# A minibinder against a MerR-type helix-turn-helix protein

The target is a protein from Acidimicrobiales with a MerR-type helix-turn-helix domain, a fold generally associated with DNA binding.

Target sequence: MSGYLIAEVAQRTGFSTSALRFYEQNGLVRPGRTPAGYRRYDDEHLETLAFIGRAKGFGLTLDEITELLGLLDQDQCAPVQHRLKDLVDTKIAEAEQRIAELSSFTDELRRVAATLDNHTPDGPCDDTCGCTTDTHPAIVTLSPANHPGVPDTTVS

Its site combines short helices and connecting loops, with exposed nonpolar side chains among polar and charged ones. The binder is a 64-residue miniprotein that meets it with a three-stranded sheet and nearby helices.

Starting binder sequence: SLEKAFQKLRKARGMNYFQIEETKKEVKEILGPKAKVQTYVDMEDNIYLQLKYEGKIYLFPILN

In silico complex, binder last:
Amino acid sequence: MSGYLIAEVAQRTGFSTSALRFYEQNGLVRPGRTPAGYRRYDDEHLETLAFIGRAKGFGLTLDEITELLGLLDQDQCAPVQHRLKDLVDTKIAEAEQRIAELSSFTDELRRVAATLDNHTPDGPCDDTCGCTTDTHPAIVTLSPANHPGVPDTTVS
Amino acid sequence: SLEKAFQKLRKARGMNYFQIEETKKEVKEILGPKAKVQTYVDMEDNIYLQLKYEGKIYLFPILN
């Protein structure tokens, strides 16, 4: 096999070309080069990228993935499995906390909906119509991509 | 202070590897060893500096 160029790797792995370059900059993969200077990936690089993709799917950070890759280089399965278990357990705990927060938020929305069902205002909006009532949900961070381990974006 | 850490983290856009690693170190110096600052890539390949601190998670874009 003569290897793969970055565009083919992106298509095969599902990573963007900018993510692939970023992984190289961060030392997660080190592709070779063609005589023309283009990045050339081999099958071992694709196996590493597949591992990165699976770990990313668990919500792990690049720092955590780099740690796991270092353990894999030592060719000892037990340390990798133990560390991955610890990381996954942390993600489970974070996901359970997010479920509780979403449940509380859902309960608050149900209360607001019940208030709106009990009033049928006639005329302009005022304090009695419920449409302008200042109802605040419990402190909940809303994120459309709230997966286990996906960070909250409320400060950026 | 948390605000001082946020000021450094808000400058993350366009940082290279060495700037990212220096920022992680500076934020840990400001907030102490309980602050966890790491690089996170989401499912759409957006890249962030992630701060975990006092039970909260904050994201600061680097590359999107």

All structures and binding outcomes here are computational estimates, and none has been measured. Each design is made from the running best and compared with it, and replacements always refer to the binder.

## The second strand

The design combining p.Ile47Leu and p.Lys52Gly shows greatly reduced predicted binding. Binder Ile47 originally rests against target Phe22, while binder Lys52 forms a salt bridge with target Glu94 and lies near the like-charged Lys91. The variant cannot be placed reliably on the target. Glycine removes a charge and can destabilize a strand, but leucine's different branching could also be responsible.

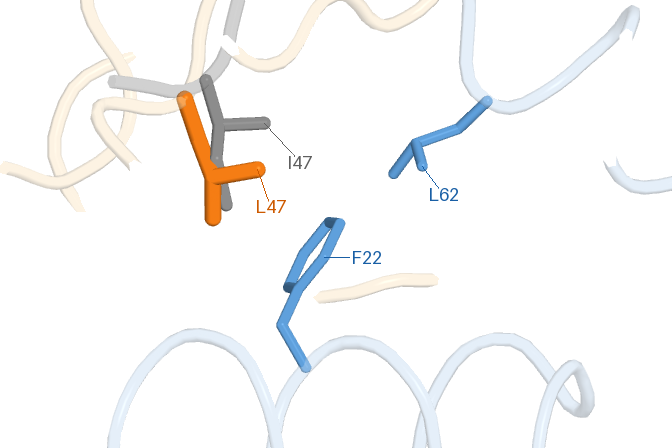
The p.Ile47Leu replacement beside target Phe22 and Leu62, with the old side chain gray, the new one orange and target residues blue. In every panel, a dashed line is a polar contact in that particular model; the text follows the consensus of the predictions, so the two can differ.

With p.Asp45Gln, the predicted grip on the target loosens sharply. Binder Asp45 lies against target Phe15, Ser16 and Ala19, hydrogen-bonds to Ser16 and its backbone, and forms a salt bridge with target Lys56. Glutamine yields no dependable binding geometry. Longer and neutral, it probably cannot reproduce this closely fitted polar network.

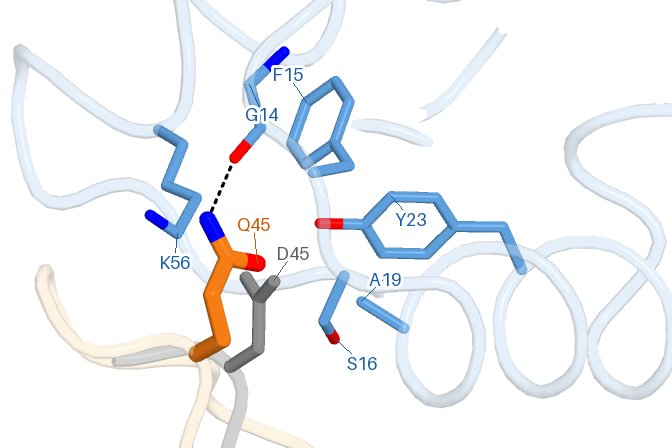
The p.Asp45Gln replacement with target Phe15, Ser16, Ala19 and Lys56.

## Around Thr61 and Phe22 of the target

Pairing p.Tyr17Arg with p.Gln38Tyr is a predicted regression from the running best. In the binder's second helix, Arg17 touches target Asn26 as tyrosine did. On the first strand, Tyr38 still contacts target Thr61 and Asp63 but lacks glutamine's hydrogen bond to Thr61. That loss may matter, though the replacements are not separated. Binder Leu63 gains a contact with target Ser18, without rescuing the design.

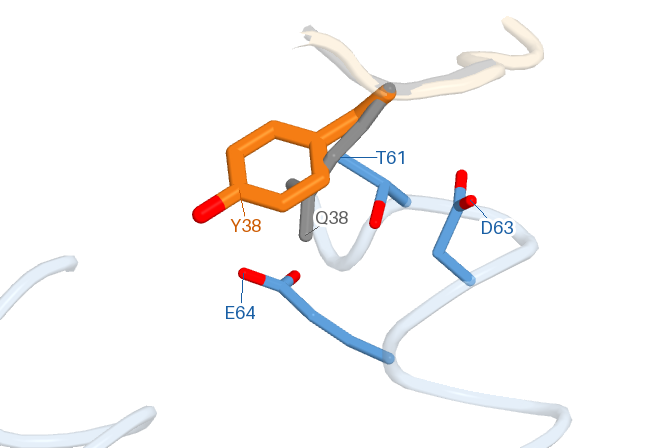
The p.Gln38Tyr replacement with target Thr61, Asp63 and Glu64.

Between the running best and the p.Gln38Glu design, neither is clearly the better predicted binder. Glutamate has nearly the shape of glutamine and keeps the hydrogen bond to target Thr61 and the contact with Asp63. The pose shifts and the new charge sits near target Glu64, apparently at little net cost. The replacement is not carried forward.

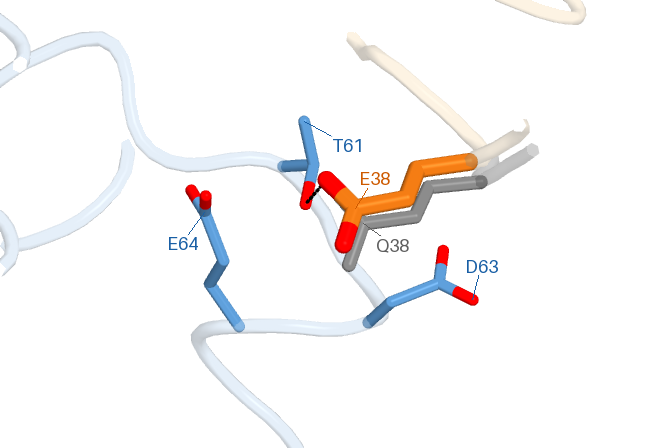
The p.Gln38Glu replacement with target Thr61, Asp63 and Glu64.

The p.Ile47Val replacement is expected to leave affinity essentially intact. Valine, shorter but still beta-branched, continues to meet target Phe22, which binder Leu63 now reaches too. Binder Asp45 loses its close packing with target Phe15 and Ser16. The smaller nonpolar side chain seems sufficient but offers no gain, so isoleucine stays.

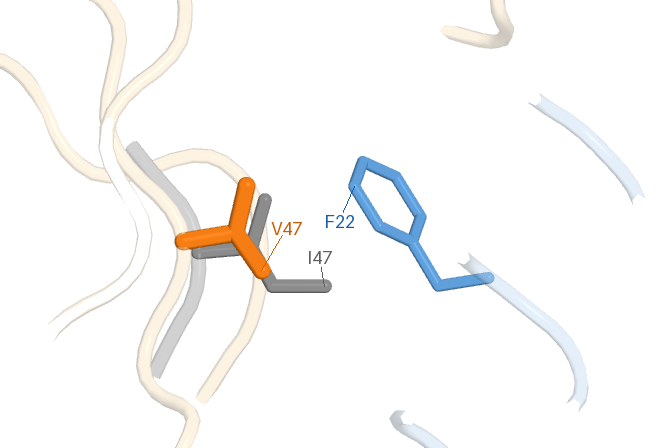
The p.Ile47Val replacement beside target Phe22.

Where p.Lys11Gln and p.Gln38Glu are made together, predicted affinity is roughly preserved. Binder position 11, in the first helix, has no consistent target contact with either side chain. Glu38 again hydrogen-bonds to target Thr61, now with both Asp63 and Glu64 close by. Keeping that bond may matter more here than avoiding like charges. Neither replacement is retained.

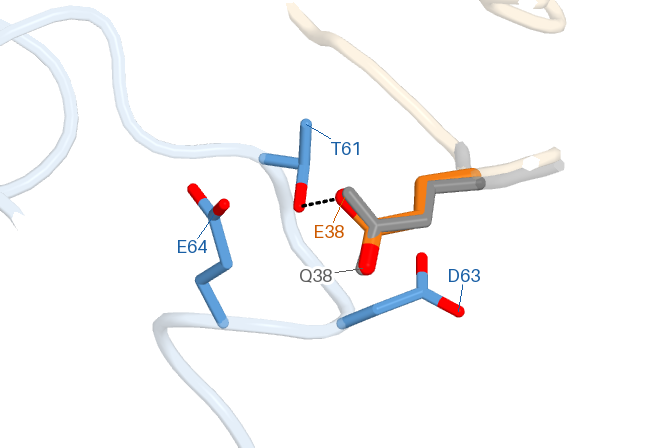
The p.Gln38Glu replacement, as modelled in this pair, with target Thr61, Asp63 and Glu64.

The p.Gln50Tyr design shows reduced predicted binding. On the second strand, glutamine touches target Pro151, whereas tyrosine meets Thr61 instead. Binder Lys36 gains a salt bridge with target Glu64 and binder Lys52 no longer lies near target Lys91, but binder Val41 loses contact with target Leu62. The bulky ring may disturb the seating of the sheet enough to outweigh the more favorable charge arrangement.

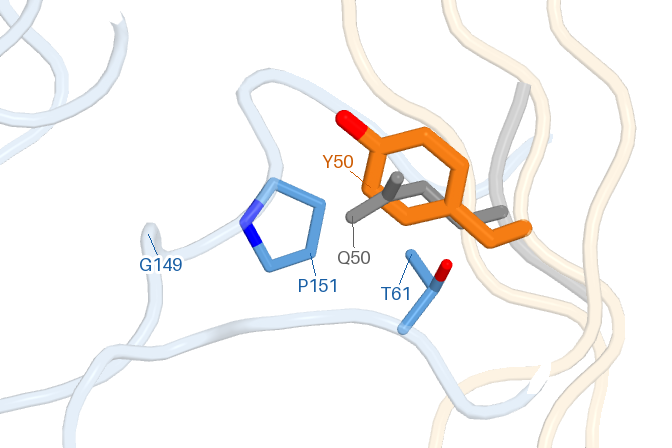
The p.Gln50Tyr replacement with target Thr61, Gly149 and Pro151.

## The hairpin turn and the rim

The modelled grip weakens greatly with p.Asp42Ala and p.Asp45Ala together. Binder Asp42, ending the first strand, has a backbone hydrogen bond with target Lys56, and Asp45 engages both that lysine and Ser16. No trustworthy complex emerges for the variant. Alanine cannot supply the polar interactions of Asp45, a plausible cause, although position 42 may contribute.

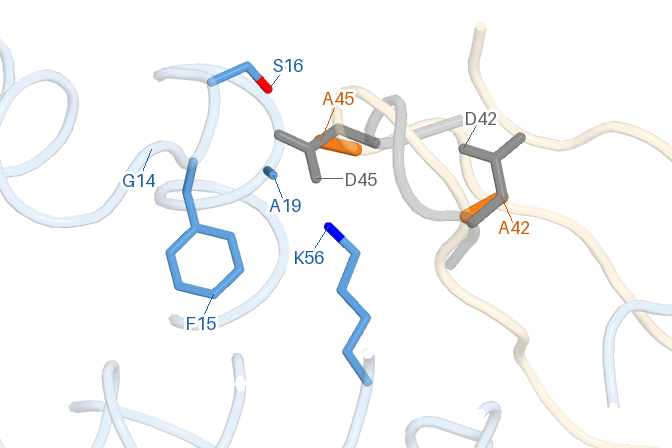
The p.Asp42Ala and p.Asp45Ala replacements, laid onto the earlier pose, with target Phe15, Ser16, Ala19 and Lys56.

The combination of p.Tyr17Ala and p.Ile57Thr is a predicted improvement on the running best. Ala17 only grazes target Gln25 and Asn26, where tyrosine lay against Asn26. On the third strand, Thr57 gives up isoleucine's contact with target Pro151, while binder Lys36 gains a salt bridge with target Glu64. Less bulk at the rim may let the binder settle better, but neither replacement can be credited alone, and the same bridge appears in the less favorable p.Gln50Tyr design. Both replacements enter the new running best.

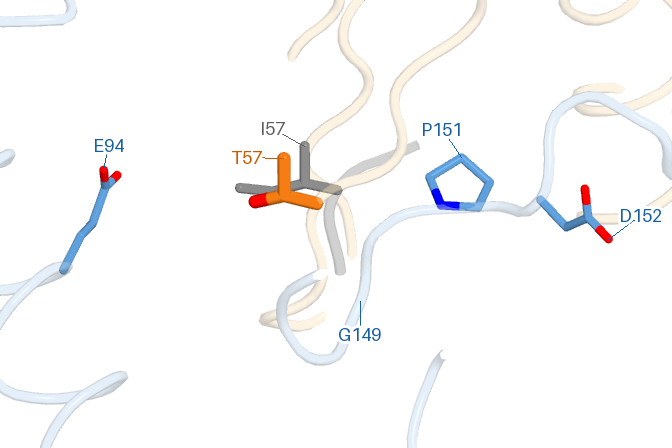
The p.Ile57Thr replacement with target Glu94, Gly149, Pro151 and Asp152.

## The edge strand and the Ser16 loop of the target

Of the running best and the design with p.Thr39Ser and p.Tyr58Val, the running best is predicted to bind better. Like threonine, binder Ser39 touches target Phe22 and Leu62, pairs backbone to backbone with Leu62, and keeps a backbone hydrogen bond with Asp63. Binder position 58 merely brushes the target's tail, at Gly149 before and Thr154 after. Binder Val41 exchanges its contact with target Lys56 for one with Phe22. These small differences do not clearly explain the decline.

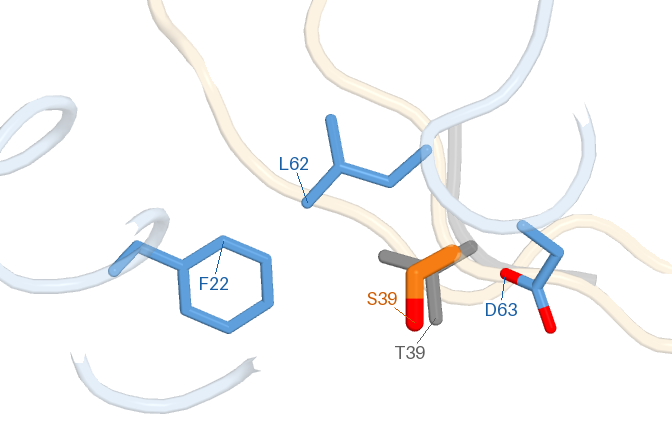
The p.Thr39Ser replacement with target Phe22, Leu62 and Asp63.

The p.Thr39Glu replacement is expected to lower affinity severely. Threonine sits against target Phe22 and Leu62 where the two backbones meet, and with glutamate the binder's placement becomes uncertain. A longer, charged side chain probably suits this nonpolar surface poorly, especially with target Asp63 next door.

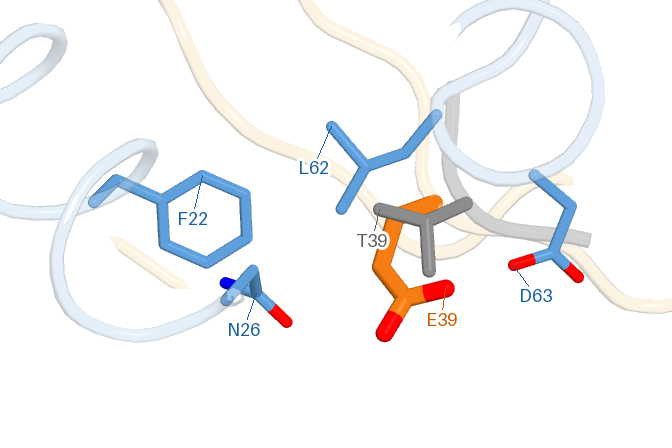
The p.Thr39Glu replacement with target Phe22, Asn26, Leu62 and Asp63.

Where p.Asp45Thr accompanies p.Leu59Met, predicted affinity falls steeply. No reliable arrangement of the partners is found. Binder Leu59 only skims target Thr153, whereas Asp45 bonds to target Ser16 and Lys56, making position 45 the likelier cause. Threonine can form hydrogen bonds, but it has no charge to offer the lysine.

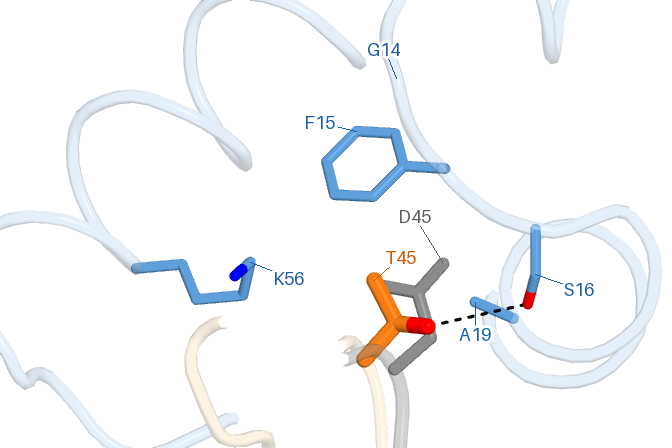
The p.Asp45Thr replacement with target Phe15, Ser16, Ala19 and Lys56.

The p.Asp45Val design shows much weaker predicted binding. Valine is near aspartate in size, but its side chain can provide neither the hydrogen bonds to target Ser16 nor the salt bridge to Lys56, and the complex is left ill defined. Filling the space is apparently not enough.

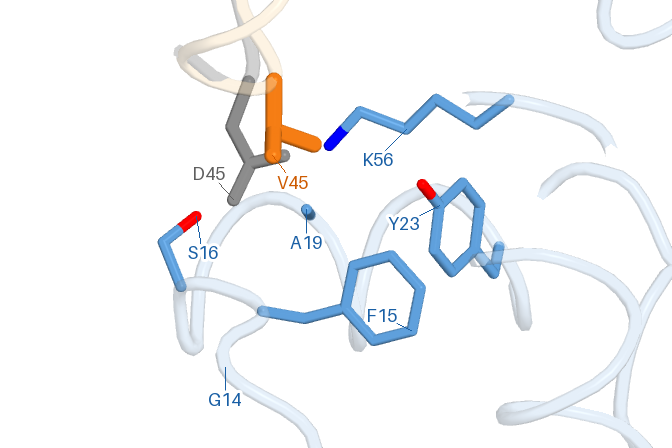
The p.Asp45Val replacement, laid onto the earlier pose, with target Phe15, Ser16, Ala19 and Lys56.

## Around Lys56 and Asn26 of the target

The predicted grip slackens drastically with p.Val41Arg. Binder Val41, on the first strand, nestles against target Lys56 and Leu62, and the arginine variant has no convincing bound position. A long, positive side chain would probably be crowded here and repelled by the lysine.

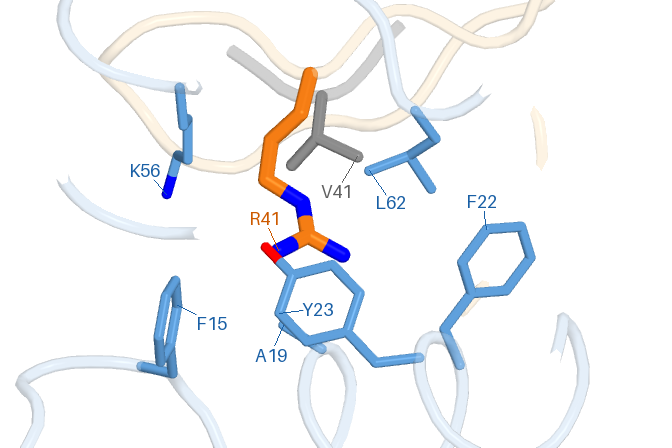
The p.Val41Arg replacement, laid onto the earlier pose, with target Phe22, Tyr23, Lys56 and Leu62.

The p.Val41Ala design is a predicted step up from the running best. Alanine keeps valine's contacts with target Lys56 and Leu62, and binder Leu63 gains one with target Ser18. Taken with the arginine result, this suggests a confined space where a single methyl group lets the strand sit more comfortably. This design becomes the running best.

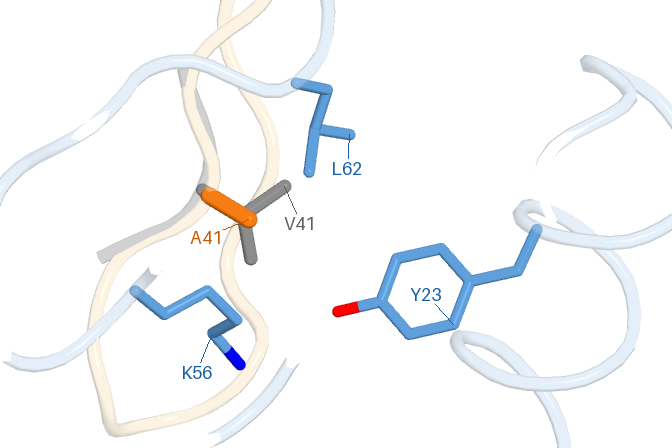
The p.Val41Ala replacement with target Tyr23, Lys56 and Leu62.

Between the running best and the design with p.Val37Asn and p.Asp42Arg, the former is by far the better predicted binder. Binder Val37 has only a glancing contact with target Asp63, and Asp42 has its backbone bond to target Lys56. The variant's interface cannot be resolved with confidence. Asparagine may weaken the strand, or losing aspartate may unsettle the adjoining turn.

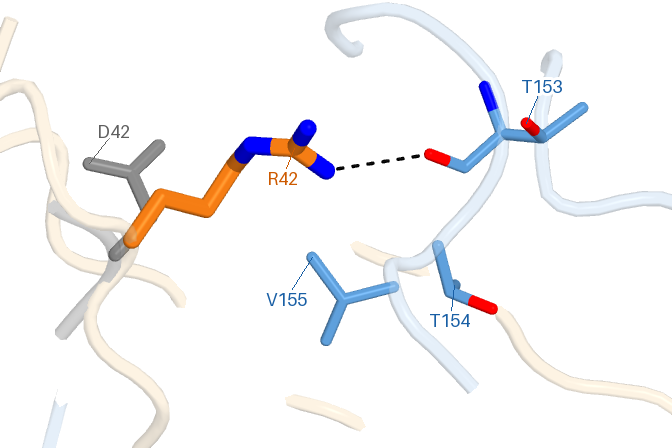
The p.Asp42Arg replacement with target Thr153, Thr154 and Val155.

Together, p.Ala17Ser and p.Lys56Arg are expected to leave affinity about where it is. Binder Ser17 touches target Asn26, as Ala17 does in the running best. The binder's own position 56, on the third strand, makes no lasting target contact as lysine or arginine. These conservative replacements appear to be tolerated, and neither is kept.

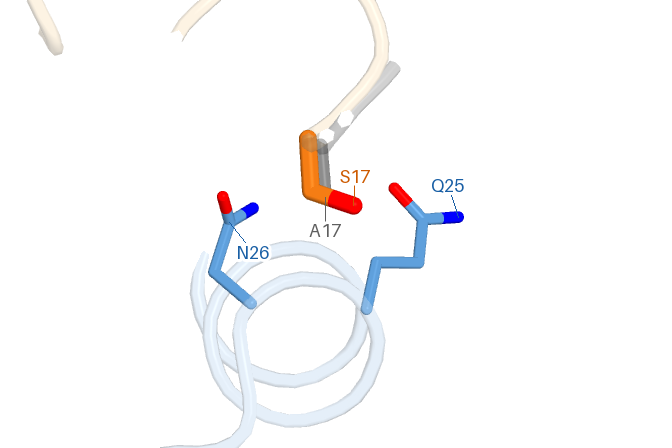
The p.Ala17Ser replacement beside target Gln25 and Asn26.

Where p.Asp42Met is made, predicted affinity drops sharply. The backbone hydrogen bond with target Lys56 survives, but the pose shifts and binder Met43 loses contact with that lysine. Aspartate often stabilizes turns, so it may serve here to shape the one leading to Asp45. That inference also fits the alanine and arginine designs at position 42.

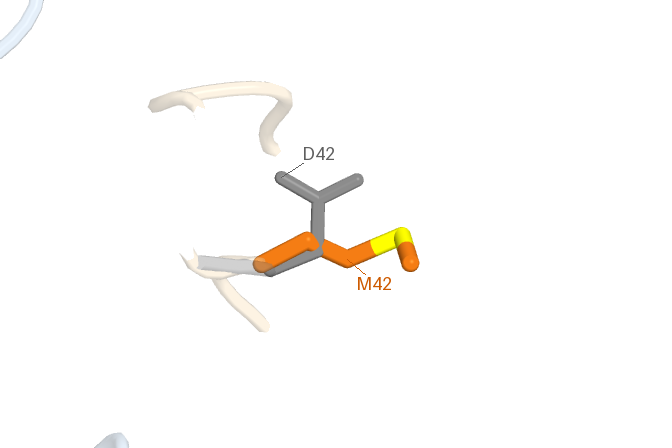
The p.Asp42Met replacement, with no target residue near enough to be drawn.

The design with p.Tyr40Leu and p.Asp45Lys shows greatly diminished predicted binding. Binder Tyr40 rests on target Thr61, and Asp45 holds its network with target Ser16 and Lys56. The variant has no well-supported binding mode. Lysine reverses the charge facing target Lys56, which could be cause enough, so the effect of leucine remains unknown.

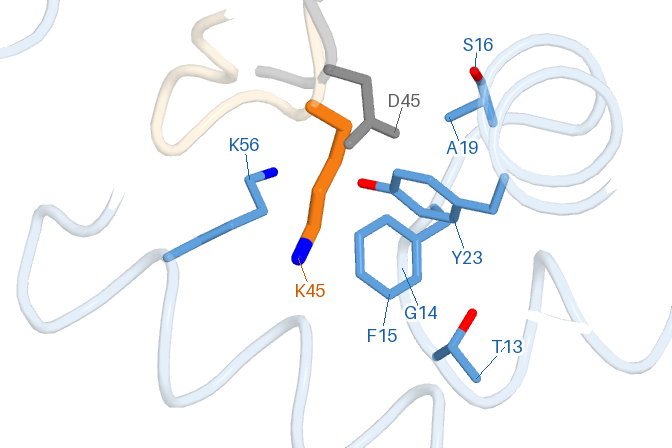
The p.Asp45Lys replacement with target Phe15, Ser16, Ala19 and Lys56.

## What the target wants from a binder

The best design overall carries p.Tyr17Ala, p.Val41Ala and p.Ile57Thr. It is predicted to bind far better than the starting design, through a confidently modelled interface.

Final binder sequence: SLEKAFQKLRKARGMNAFQIEETKKEVKEILGPKAKVQTYADMEDNIYLQLKYEGKTYLFPILN

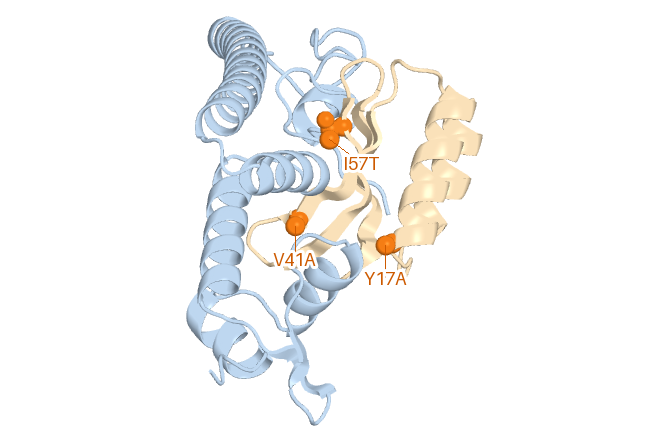
The whole final complex, with the target pale blue, the binder pale orange and side chains that differ from the start as orange spheres.

The predictions favor aspartate at binder position 45, matched to target Ser16 and Lys56, and aspartate at position 42, probably to support the turn. Every design that replaces either fares much worse.

They also favor a first strand that pairs with the backbone of target Leu62 and presents compact side chains, with threonine at binder position 39 and alanine at 41. Binder position 38 accepts glutamine or glutamate, both able to hydrogen-bond to target Thr61. At binder position 47, isoleucine or valine serves against target Phe22.

At the rim, the predictions favor a small residue at binder position 17 together with threonine at 57, although their separate effects are unresolved. Binder Lys24, Lys36 and Lys52 form salt bridges with target Asp63, Glu64 and Glu94, respectively, but their individual worth is untested.

The features to avoid, on these predictions, are long charged side chains at binder positions 39 and 41, tyrosine at 50, and the loss of either aspartate flanking the turn.